# Fitting a nanobody to acetyl-coenzyme A synthetase

This site on acetyl-coenzyme A synthetase from Stegodyphus dumicola mixes nonpolar patches with glutamates. A binder has to cover the former without stripping water from the latter, unless it offers them polar partners in return.

Target sequence: MQHPAVHEVAVVGAPDPLRGAKVKAYVVLQDGWEATETLVRELQQHAKRLTAPYKYPREIEFVHTLPKTFSGKVKRDILRKHAENGEGSWE

Starting nanobody: EVQLVESGGGLVQAGESLRLSCAASGSGVGFSPMGWYRQPPGKQREGVAAITYYGRTKYAESVKGRFAISKANAKNTVYLQMNSLRPEDTAVYYCKVNPLLEGYWGQGTQVTVSS

A model of the two together, with the target as the first chain:
């Protein structure tokens, strides 16, 4: 997703009662941009224009940083676990 | 700095209801999942309910059908409606906001249910 507000993004599947899964994006914003609901809608519309309709992120969460290996790869397993409401320890 | 302010705890009789509130403030947490945990006397802390910004919920089996979690996104405030309370629901209830990599906890609010 290329957008002036986006510094970095990673996408994973999240649980969806209707489809089994939906796309969730974790977005690190560029300096000077604020995390707002209006920006969420803007980013979603931007992604719709650039990809197949079923692949745009239905959920966006703004984060300060993405978890990475020493080699700089995003640790997607951490993101997927978080997308399932995070805390497995209480079940 | 992230701050969580819980309210709504108290002493009630079995069968009554309470509504807990938790207002979160601070940069970067308005779109993160939020939830409630509880610590009964002499027991480990356990999850109660969680909700994402988009409304997806999760409940502990012991509270399904009695408790309802909701969130007012504009106020970054999560609520726990607790109906049909039982003595075993007695616990300190903690709010949590769970941004990626660093979760934040409230100070806790006491809920006591007498028979």
């Amino acid at each position: 997703m290329q957008h002036p507000a986006v510094h970095e993004v990673a996408v994973v599947g999240a649980p969806d009662p209707l489809r089994g899964a939906k796309v969730k994006a974790y977005v690190v914003l560029q300096d000077g941009w604020e995390a707002t609901e209006t920006l969420v809608r803007e980013l979603q519309q931007h992604a719709k224009r650039l990809t197949a309709p079923y692949k745009y992120p239905r959920e966006i969460e703004f984060v300060h940083t993405l978890p990475k290996t020493f080699s700089g790869k995003v640790k997607r397993d951490i993101l997927r676990k978080h997308a399932e409401n995070g805390e497995g320890s209480w079940e | 700095e992230v701050q969580l302010v819980e309210s709504g705890g108290g002493l009630v009789q079995a069968g009554e209801s309470l509504r807990l509130s938790c207002a979160a403030s601070g940069s970067g947490v308005g779109f993160s999942p939020m939830g409630w945990y509880r610590q009964p006397p002499g027991k480990q802390r356990e999850g109660v309910a969680a909700i994402t910004y988009y409304g997806r919920t999760k409940y502990a089996e012991s509270v399904k059908g009695r408790f309802a979690i909701s969130k007012a996104n504009a106020k970054n405030t999560v609520y726990l409606q607790m109906n049909s309370l039982r003595p075993e629901d007695t616990a300190v209830y903690y709010c949590k906001v769970n941004p990626l990599l660093e979760g934040y906890w409230g100070q806790g609010t006491q809920v006591t249910v007498s028979s």

All structures and effects on binding here are a prediction model's informed guesses, not measurements. Numbering runs sequentially along each chain, not by an antibody scheme, and residues belong to the binder unless assigned to the target.

At the start, the nanobody's CDR1 loop lies between a target helix and strand, CDR2 meets target E37 and E59, and CDR3 reaches a patch around target P67 and H82. Each trial alters the running best at several positions, so explanations involving any one replacement are inferences.

## The CDR loops against the helices and acidic strand

Q: Is F31W/N98S expected to enhance or reduce affinity?

A: It is expected to enhance it. W31 rests on the same target residues as the phenylalanine: A35, T36, E37, V40 and F62. Its larger ring may cover them more fully. In CDR3, S98 keeps the backbone hydrogen bond to target H82 but drops the asparagine's bond to target E87, which appears dispensable. Both replacements carry forward.

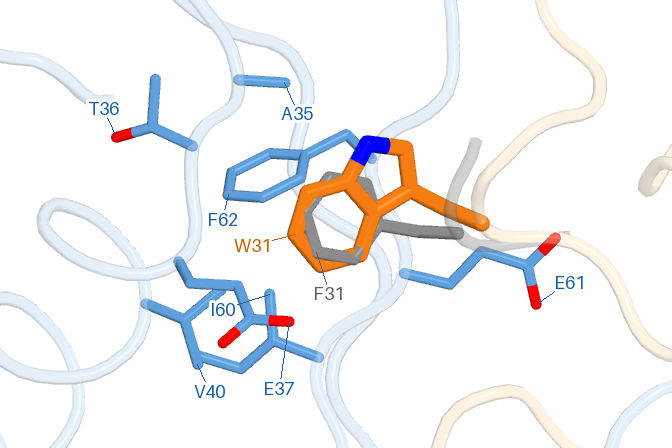
F31W beside target A35, V40 and F62, with the old side chain gray, the new one orange and target residues blue. Each close-up shows one of several predicted models, with close polar atoms joined by dashes; a bond that most other predictions lack is treated as absent in the text.

Q: Is the binder with Y53L/Y54H predicted to be weaker or stronger?

A: Much weaker. In CDR2, Y53 hydrogen-bonds to target E37, while Y54 lies along target E59 and I60 and bonds to the latter's backbone. Leucine has no hydroxyl, and histidine has a shorter reach. The variant cannot be placed reliably, so its contacts are unknown, and it is dropped.

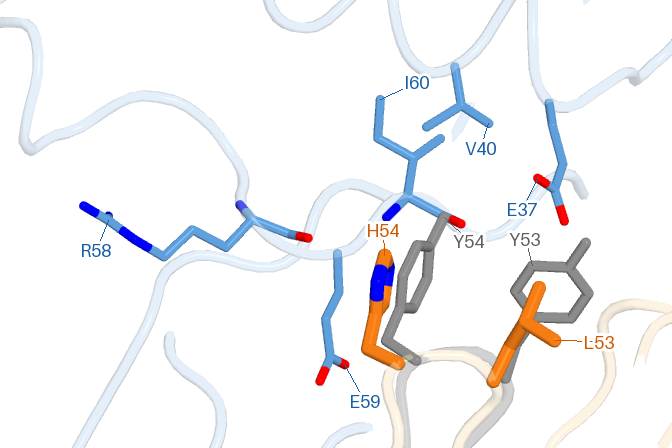
Y53L/Y54H laid onto the earlier pose, near target E37, E59 and I60.

Q: Does Y53D/S98N/P99W raise predicted binding?

A: It doesn't; it lowers it sharply. No dependable pose emerges. Aspartate could repel target E37, the partner of Y53, and tryptophan adds bulk where P99 only grazes target E61 and H82. S98N merely restores the starting residue. The running best stands.

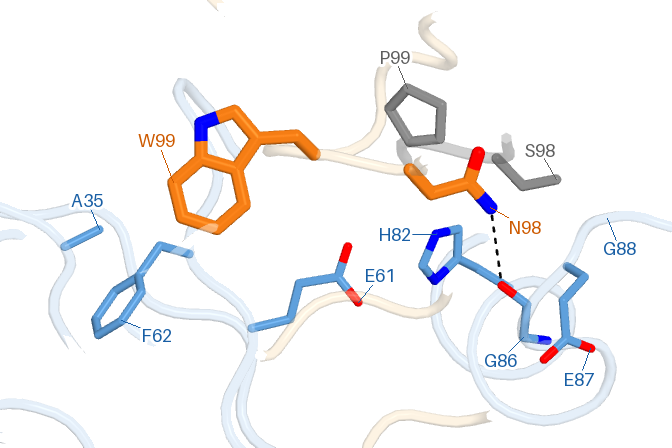
S98N/P99W with target E61, H82 and E87.

Q: Where is Y53N/L100F/L101F predicted to land relative to the running best?

A: Far below it. L100 nestles among target Y26, V63, P67, L79 and H82, with L101 also against P67. Rigid rings may not fit there, and N53 may be too short to reach target E37. The variant's placement is too uncertain to check either idea.

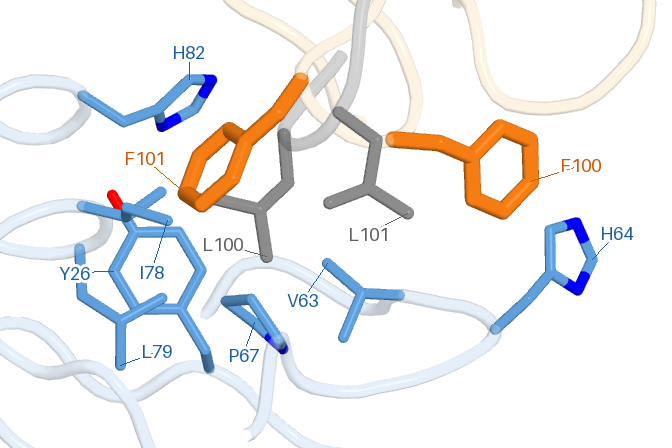
L100F/L101F laid onto the earlier pose, among target Y26, V63, P67 and L79.

Q: Should S32G/R56Y/S98L be expected to enhance or reduce affinity?

A: To reduce it greatly. The model finds no trustworthy arrangement. Glycine lacks the hydroxyl that S32 offers target E61, and tyrosine cannot reproduce the salt bridge from R56 to target E59. Leucine may also crowd the spot where the S98 backbone bonds to target H82.

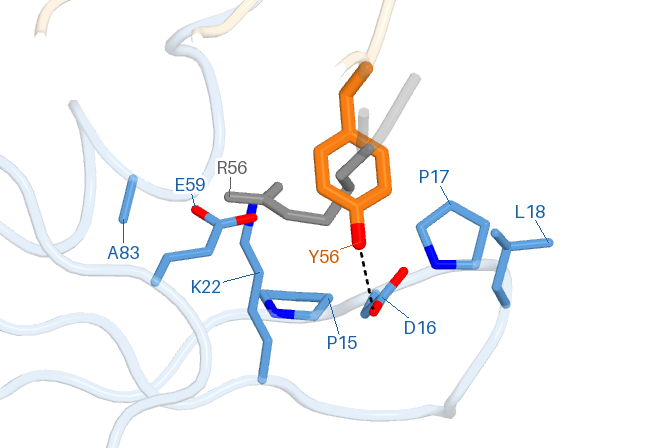
R56Y with target P15, K22, E59 and A83.

Q: Weaker or stronger in the model: the binder with Y54L/L100I?

A: Weaker. I100 keeps the leucine's neighbors, but L54 loses the tyrosine's bond to the target I60 backbone and settles on target T36, E37, V40 and F62. The pose shifts, and W31 leaves much of that patch for target L29, V63 and H64. This suggests that Y54 helps hold the loops in register.

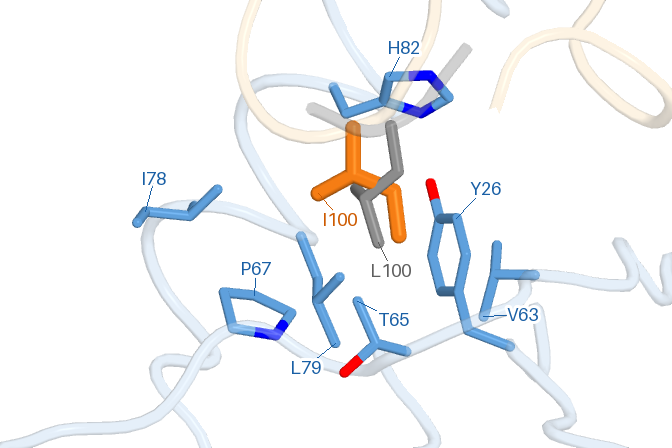
L100I among target Y26, V63, P67, L79 and H82.

Q: Does W31H/Y54E raise computed binding?

A: No, it lowers it greatly. Histidine offers less surface than tryptophan to target V40 and F62, and glutamate would bring a negative charge alongside target E59. Either could explain why the model cannot settle on a complex.

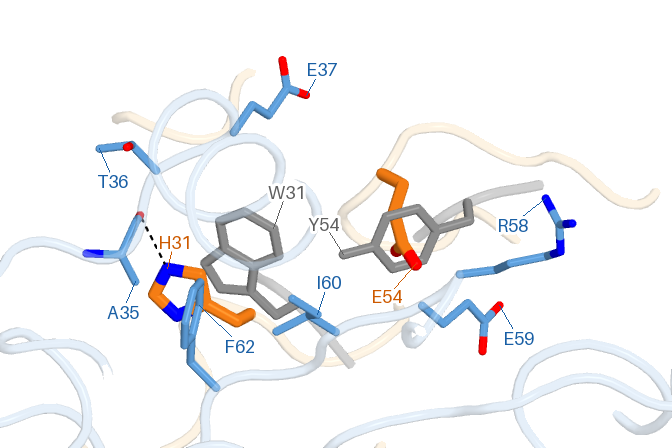
W31H/Y54E with target E37, E59, I60 and F62.

## Around target E59, P67 and N85

Q: Where does the model put S27Q/T52N/L101M relative to the running best?

A: Above it. T52 leans on target N85, whereas N52 hydrogen-bonds to target E59, a good match of amide to carboxylate. The longer, flexible M101 keeps target P67 and also reaches T65. Position 27 makes no steady contact before or after. The gains apparently outweigh losses elsewhere, including hydrogen bonds from S32 to target E61 and from the A50 backbone to target N85. All three replacements carry forward.

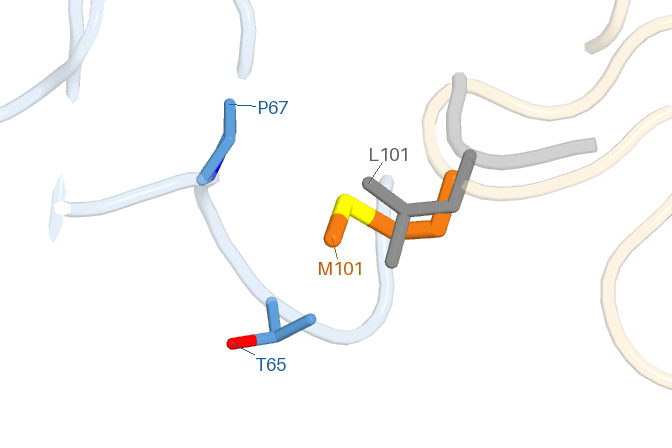
L101M beside target T65 and P67.

Q: Is W31M/R56H/L100Y expected to be affinity-enhancing or affinity-reducing?

A: Expected to be strongly reducing. M31 loses target A35 and F62. H56 only brushes the area where arginine forms a salt bridge with target E59 and hydrogen bonds with A83 and N85. Y100, perhaps too large for the leucine's site, lies on target F62, V63 and H64 instead. The binder shifts, and P33 and S98 lose their hold on target H82.

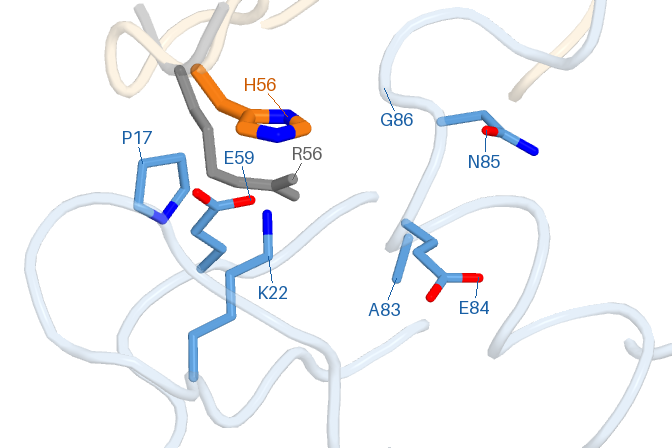
R56H with target K22, E59, A83 and N85.

Q: Is predicted binding weaker or stronger with I51R/S98N/L100A?

A: Much weaker. Alanine would leave most of the leucine's space beside target V63 and P67 empty. Arginine adds a long, charged chain where I51 scarcely meets target N85, and position 98 reverts to asparagine. Without a reliable pose, lost nonpolar contact is only a plausible cause.

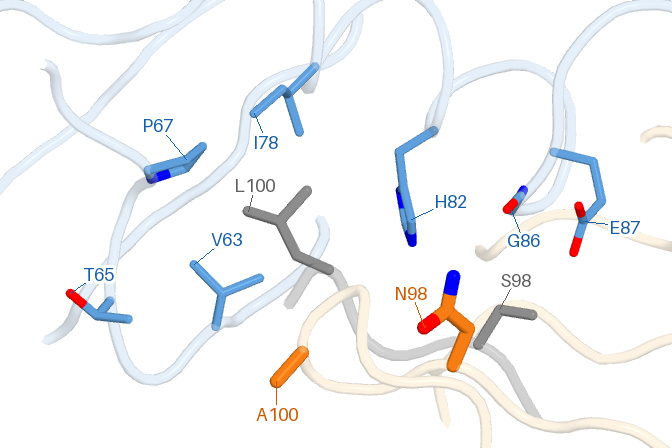
S98N/L100A laid onto the earlier pose, near target V63, P67, H82 and E87.

Q: Does W31Y/S32N/R56N raise modelled binding?

A: It doesn't; it lowers it substantially. The local contacts do not explain this well. Y31 keeps the tryptophan's neighbors and adds a bond to the target E37 backbone, while N32 bonds to target E61 and the F62 backbone. N56 trades the arginine's salt bridge and wider network for a hydrogen bond to target E59. The cost may lie elsewhere: Y53 loses its bond to target E37, and P33 and Y37 part from target N85 and E87, respectively.

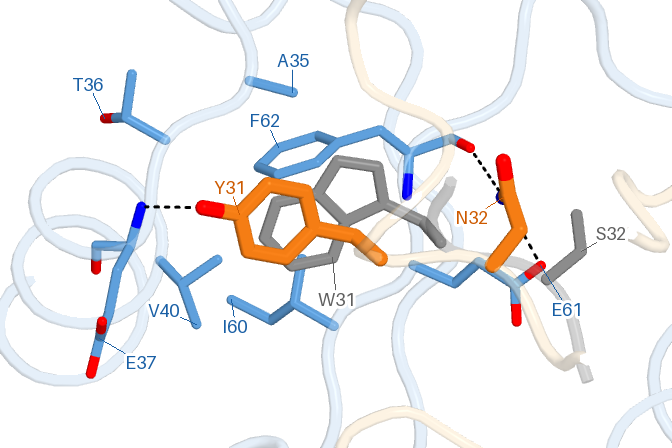
W31Y/S32N with target E37, V40, E61 and F62.

Q: Where is Y53F/Y54Q/M101F computed to land relative to the running best?

A: Below it. Lacking a hydroxyl, F53 leaves target E37 for A35, T36, V40 and F62, while W31 slides toward target V63 and H64. Q54 preserves the bond to the target I60 backbone, and F101 keeps the methionine's contacts. The displacement of W31 is therefore a reasonable suspect.

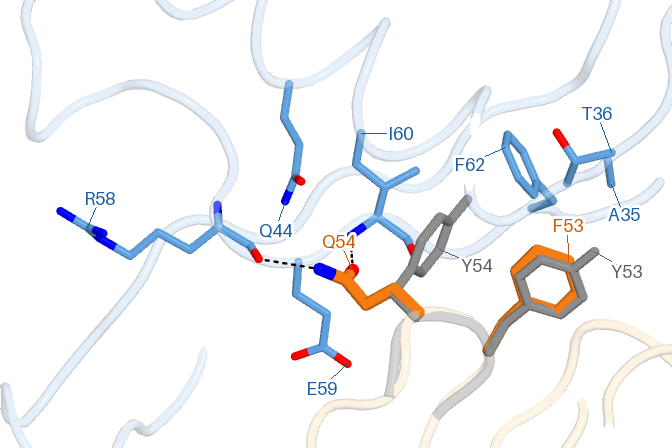
Y53F/Y54Q near target A35, E59, I60 and F62, with the old binder laid onto the new pose.

Q: Is Y53F/R56I/L100I expected to enhance or reduce affinity?

A: It is expected to reduce it greatly. F53 stays against target E37 but cannot hydrogen-bond to it. I56 hardly reaches target E59 and loses the arginine's bonds to target A83 and N85. Since I100 keeps the leucine's contacts, the likelier cost is depriving glutamates of polar partners, even though S32 regains its bond to target E61.

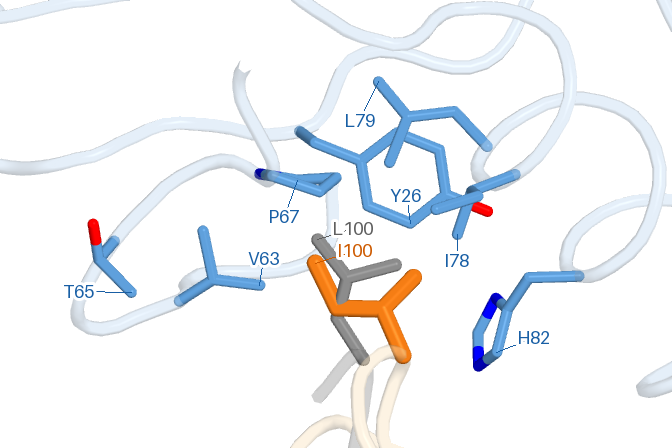
L100I with target Y26, V63, P67, L79 and H82.

Q: Weaker or stronger, by prediction: the binder with P33T/N52T/Y53F?

A: Far weaker. The variant has no credible placement. It gives up the N52 amide that bonds to target E59 and the Y53 hydroxyl that serves target E37. Removing the proline, which rests on target H82 and N85, may also loosen CDR1.

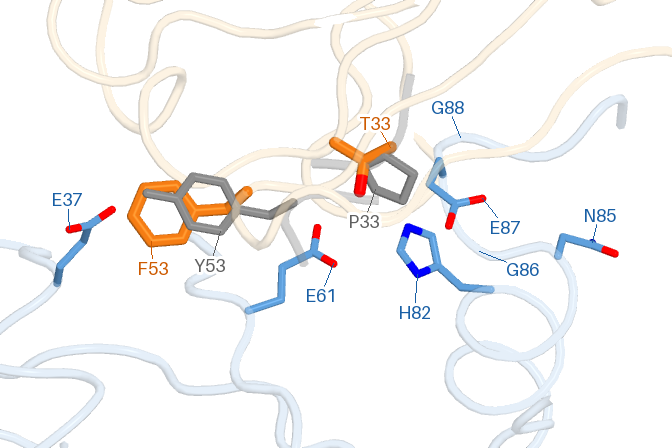
P33T/Y53F with target E37, H82 and N85.

## CDR1 and the other loops along target E59 to P67

Q: Does G28L/R56N/P99A raise predicted binding?

A: It does. G28 only skims target H64, whereas leucine lies across target F62, V63 and H64. The Q27 backbone now bonds to target H64, and S32 to target E61. N56 gives up the arginine's network but hydrogen-bonds to target E59 and removes a positive charge near target K24. A99, like the proline, makes little contact. R56N also appears in an earlier losing variant, so the new leucine contact is a tempting explanation, though not an isolated one. All three replacements carry forward.

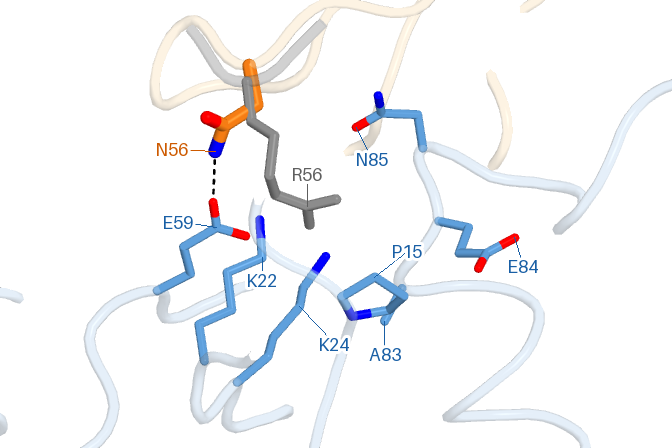
R56N with target K24, E59, A83 and N85.

Q: Where does L28P/P33Y/S98L fall in the predictions relative to the running best?

A: Far below it. Proline would shorten the reach of position 28 toward target F62, V63 and H64. P33 and S98 both sit against target H82 and G86, where larger side chains may not fit. The new contacts cannot be modelled with confidence.

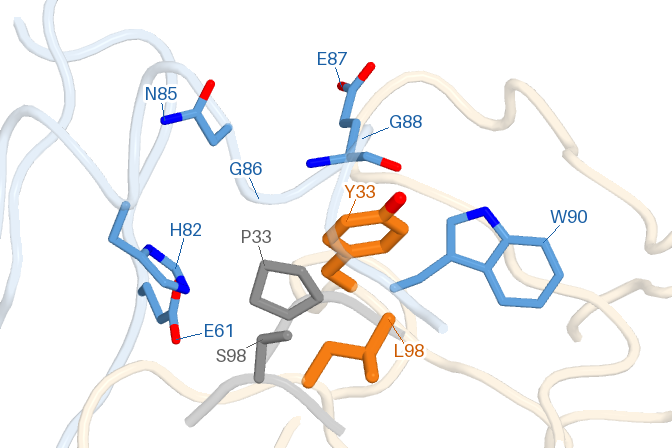
P33Y/S98L with target H82, N85, G86 and E87.

Q: Is W31Q/S32G/L100M expected to be affinity-enhancing or affinity-reducing?

A: Expected to be heavily reducing. Glutamine puts a polar chain in place of the ring on target V40 and F62, and glycine removes the hydroxyl near target E61. Methionine remains nonpolar but may fill the L100 site less snugly. The pose is left unresolved.

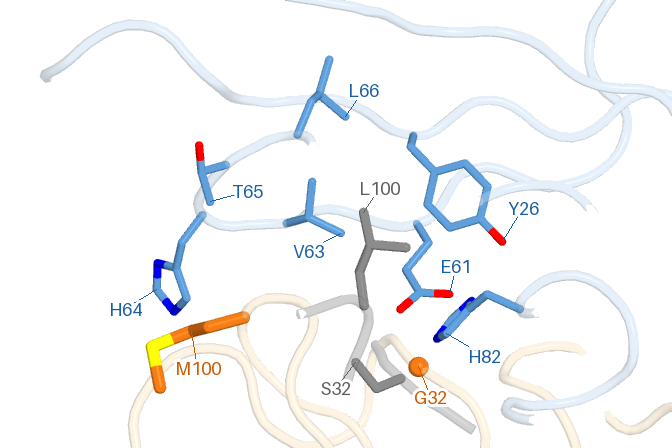
S32G/L100M laid onto the earlier pose, near target Y26, E61, V63 and H82.

Q: Is the binder with Y53L/M101L modelled as weaker or stronger?

A: Weaker. L101 touches target T65 and P67 as methionine does, but L53 loses target E37 and finds no steady partner. That points toward position 53. New hydrogen bonds from N52 and the N56 backbone to target N85 apparently fail to compensate.

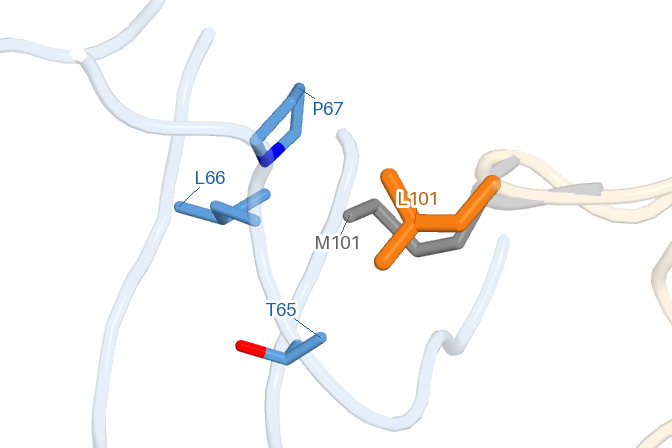
M101L beside target T65, L66 and P67.

Q: Does Q27M/W31M/M101V raise computed binding?

A: No, it lowers it steeply, and no convincing complex results. Q27 bonds to target H64 through its backbone, which methionine could also do. Losing the broad W31 ring and shortening the side chain on target T65 and P67 seem likelier causes.

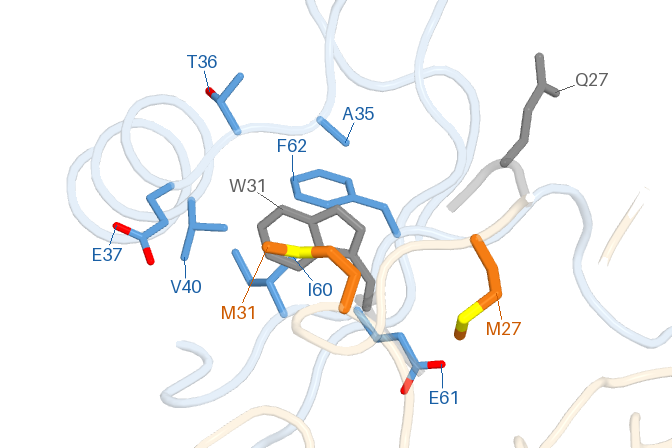
Q27M/W31M laid onto the earlier pose, with target A35, T36, V40 and F62.

## The whole interface

The best design is the one produced by G28L/R56N/P99A. It carries S27Q/G28L/F31W/T52N/R56N/N98S/P99A/L101M in all and is predicted to bind far better than the start, with a confidently modelled interface.

Final sequence: EVQLVESGGGLVQAGESLRLSCAASGQLVGWSPMGWYRQPPGKQREGVAAINYYGNTKYAESVKGRFAISKANAKNTVYLQMNSLRPEDTAVYYCKVSALMEGYWGQGTQVTVSS

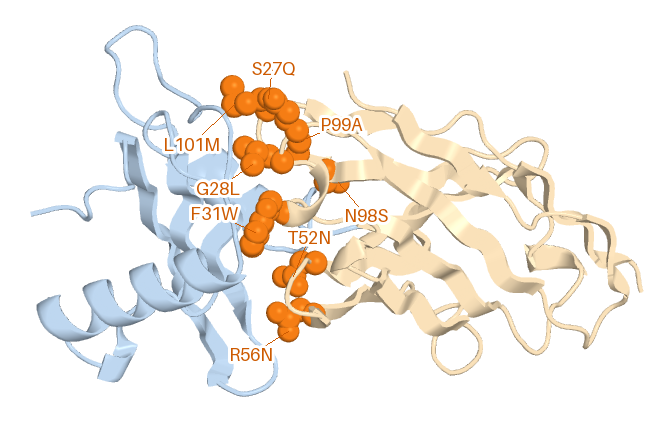
The final complex, with the target pale blue, the binder pale orange and side chains that differ from the start as orange spheres.

The predictions favor nonpolar side chains sized to each patch: a broad tryptophan at 31 over target V40 and F62, leucine at 28 along target F62 to H64, leucine at 100 among target Y26, V63, P67, L79 and H82, and methionine at 101 on target T65 and P67.

They also favor polar partners for the glutamates. Y53 serves target E37, N52 and N56 serve target E59, S32 serves target E61, and K96 forms a salt bridge with target E87. Neutral donors appear sufficient at target E59. Y54 adds a ring and a hydrogen bond along the target strand, compact P33 and S98 fit against target H82 and G86, and A50 and K58 cover target W90.

Although no replacement is tested alone, the predictions argue against acidic residues at 53 or 54, loss of either tyrosine, smaller side chains at 31, bulk at 33 or 98, and any of the tested alternatives to leucine at 100.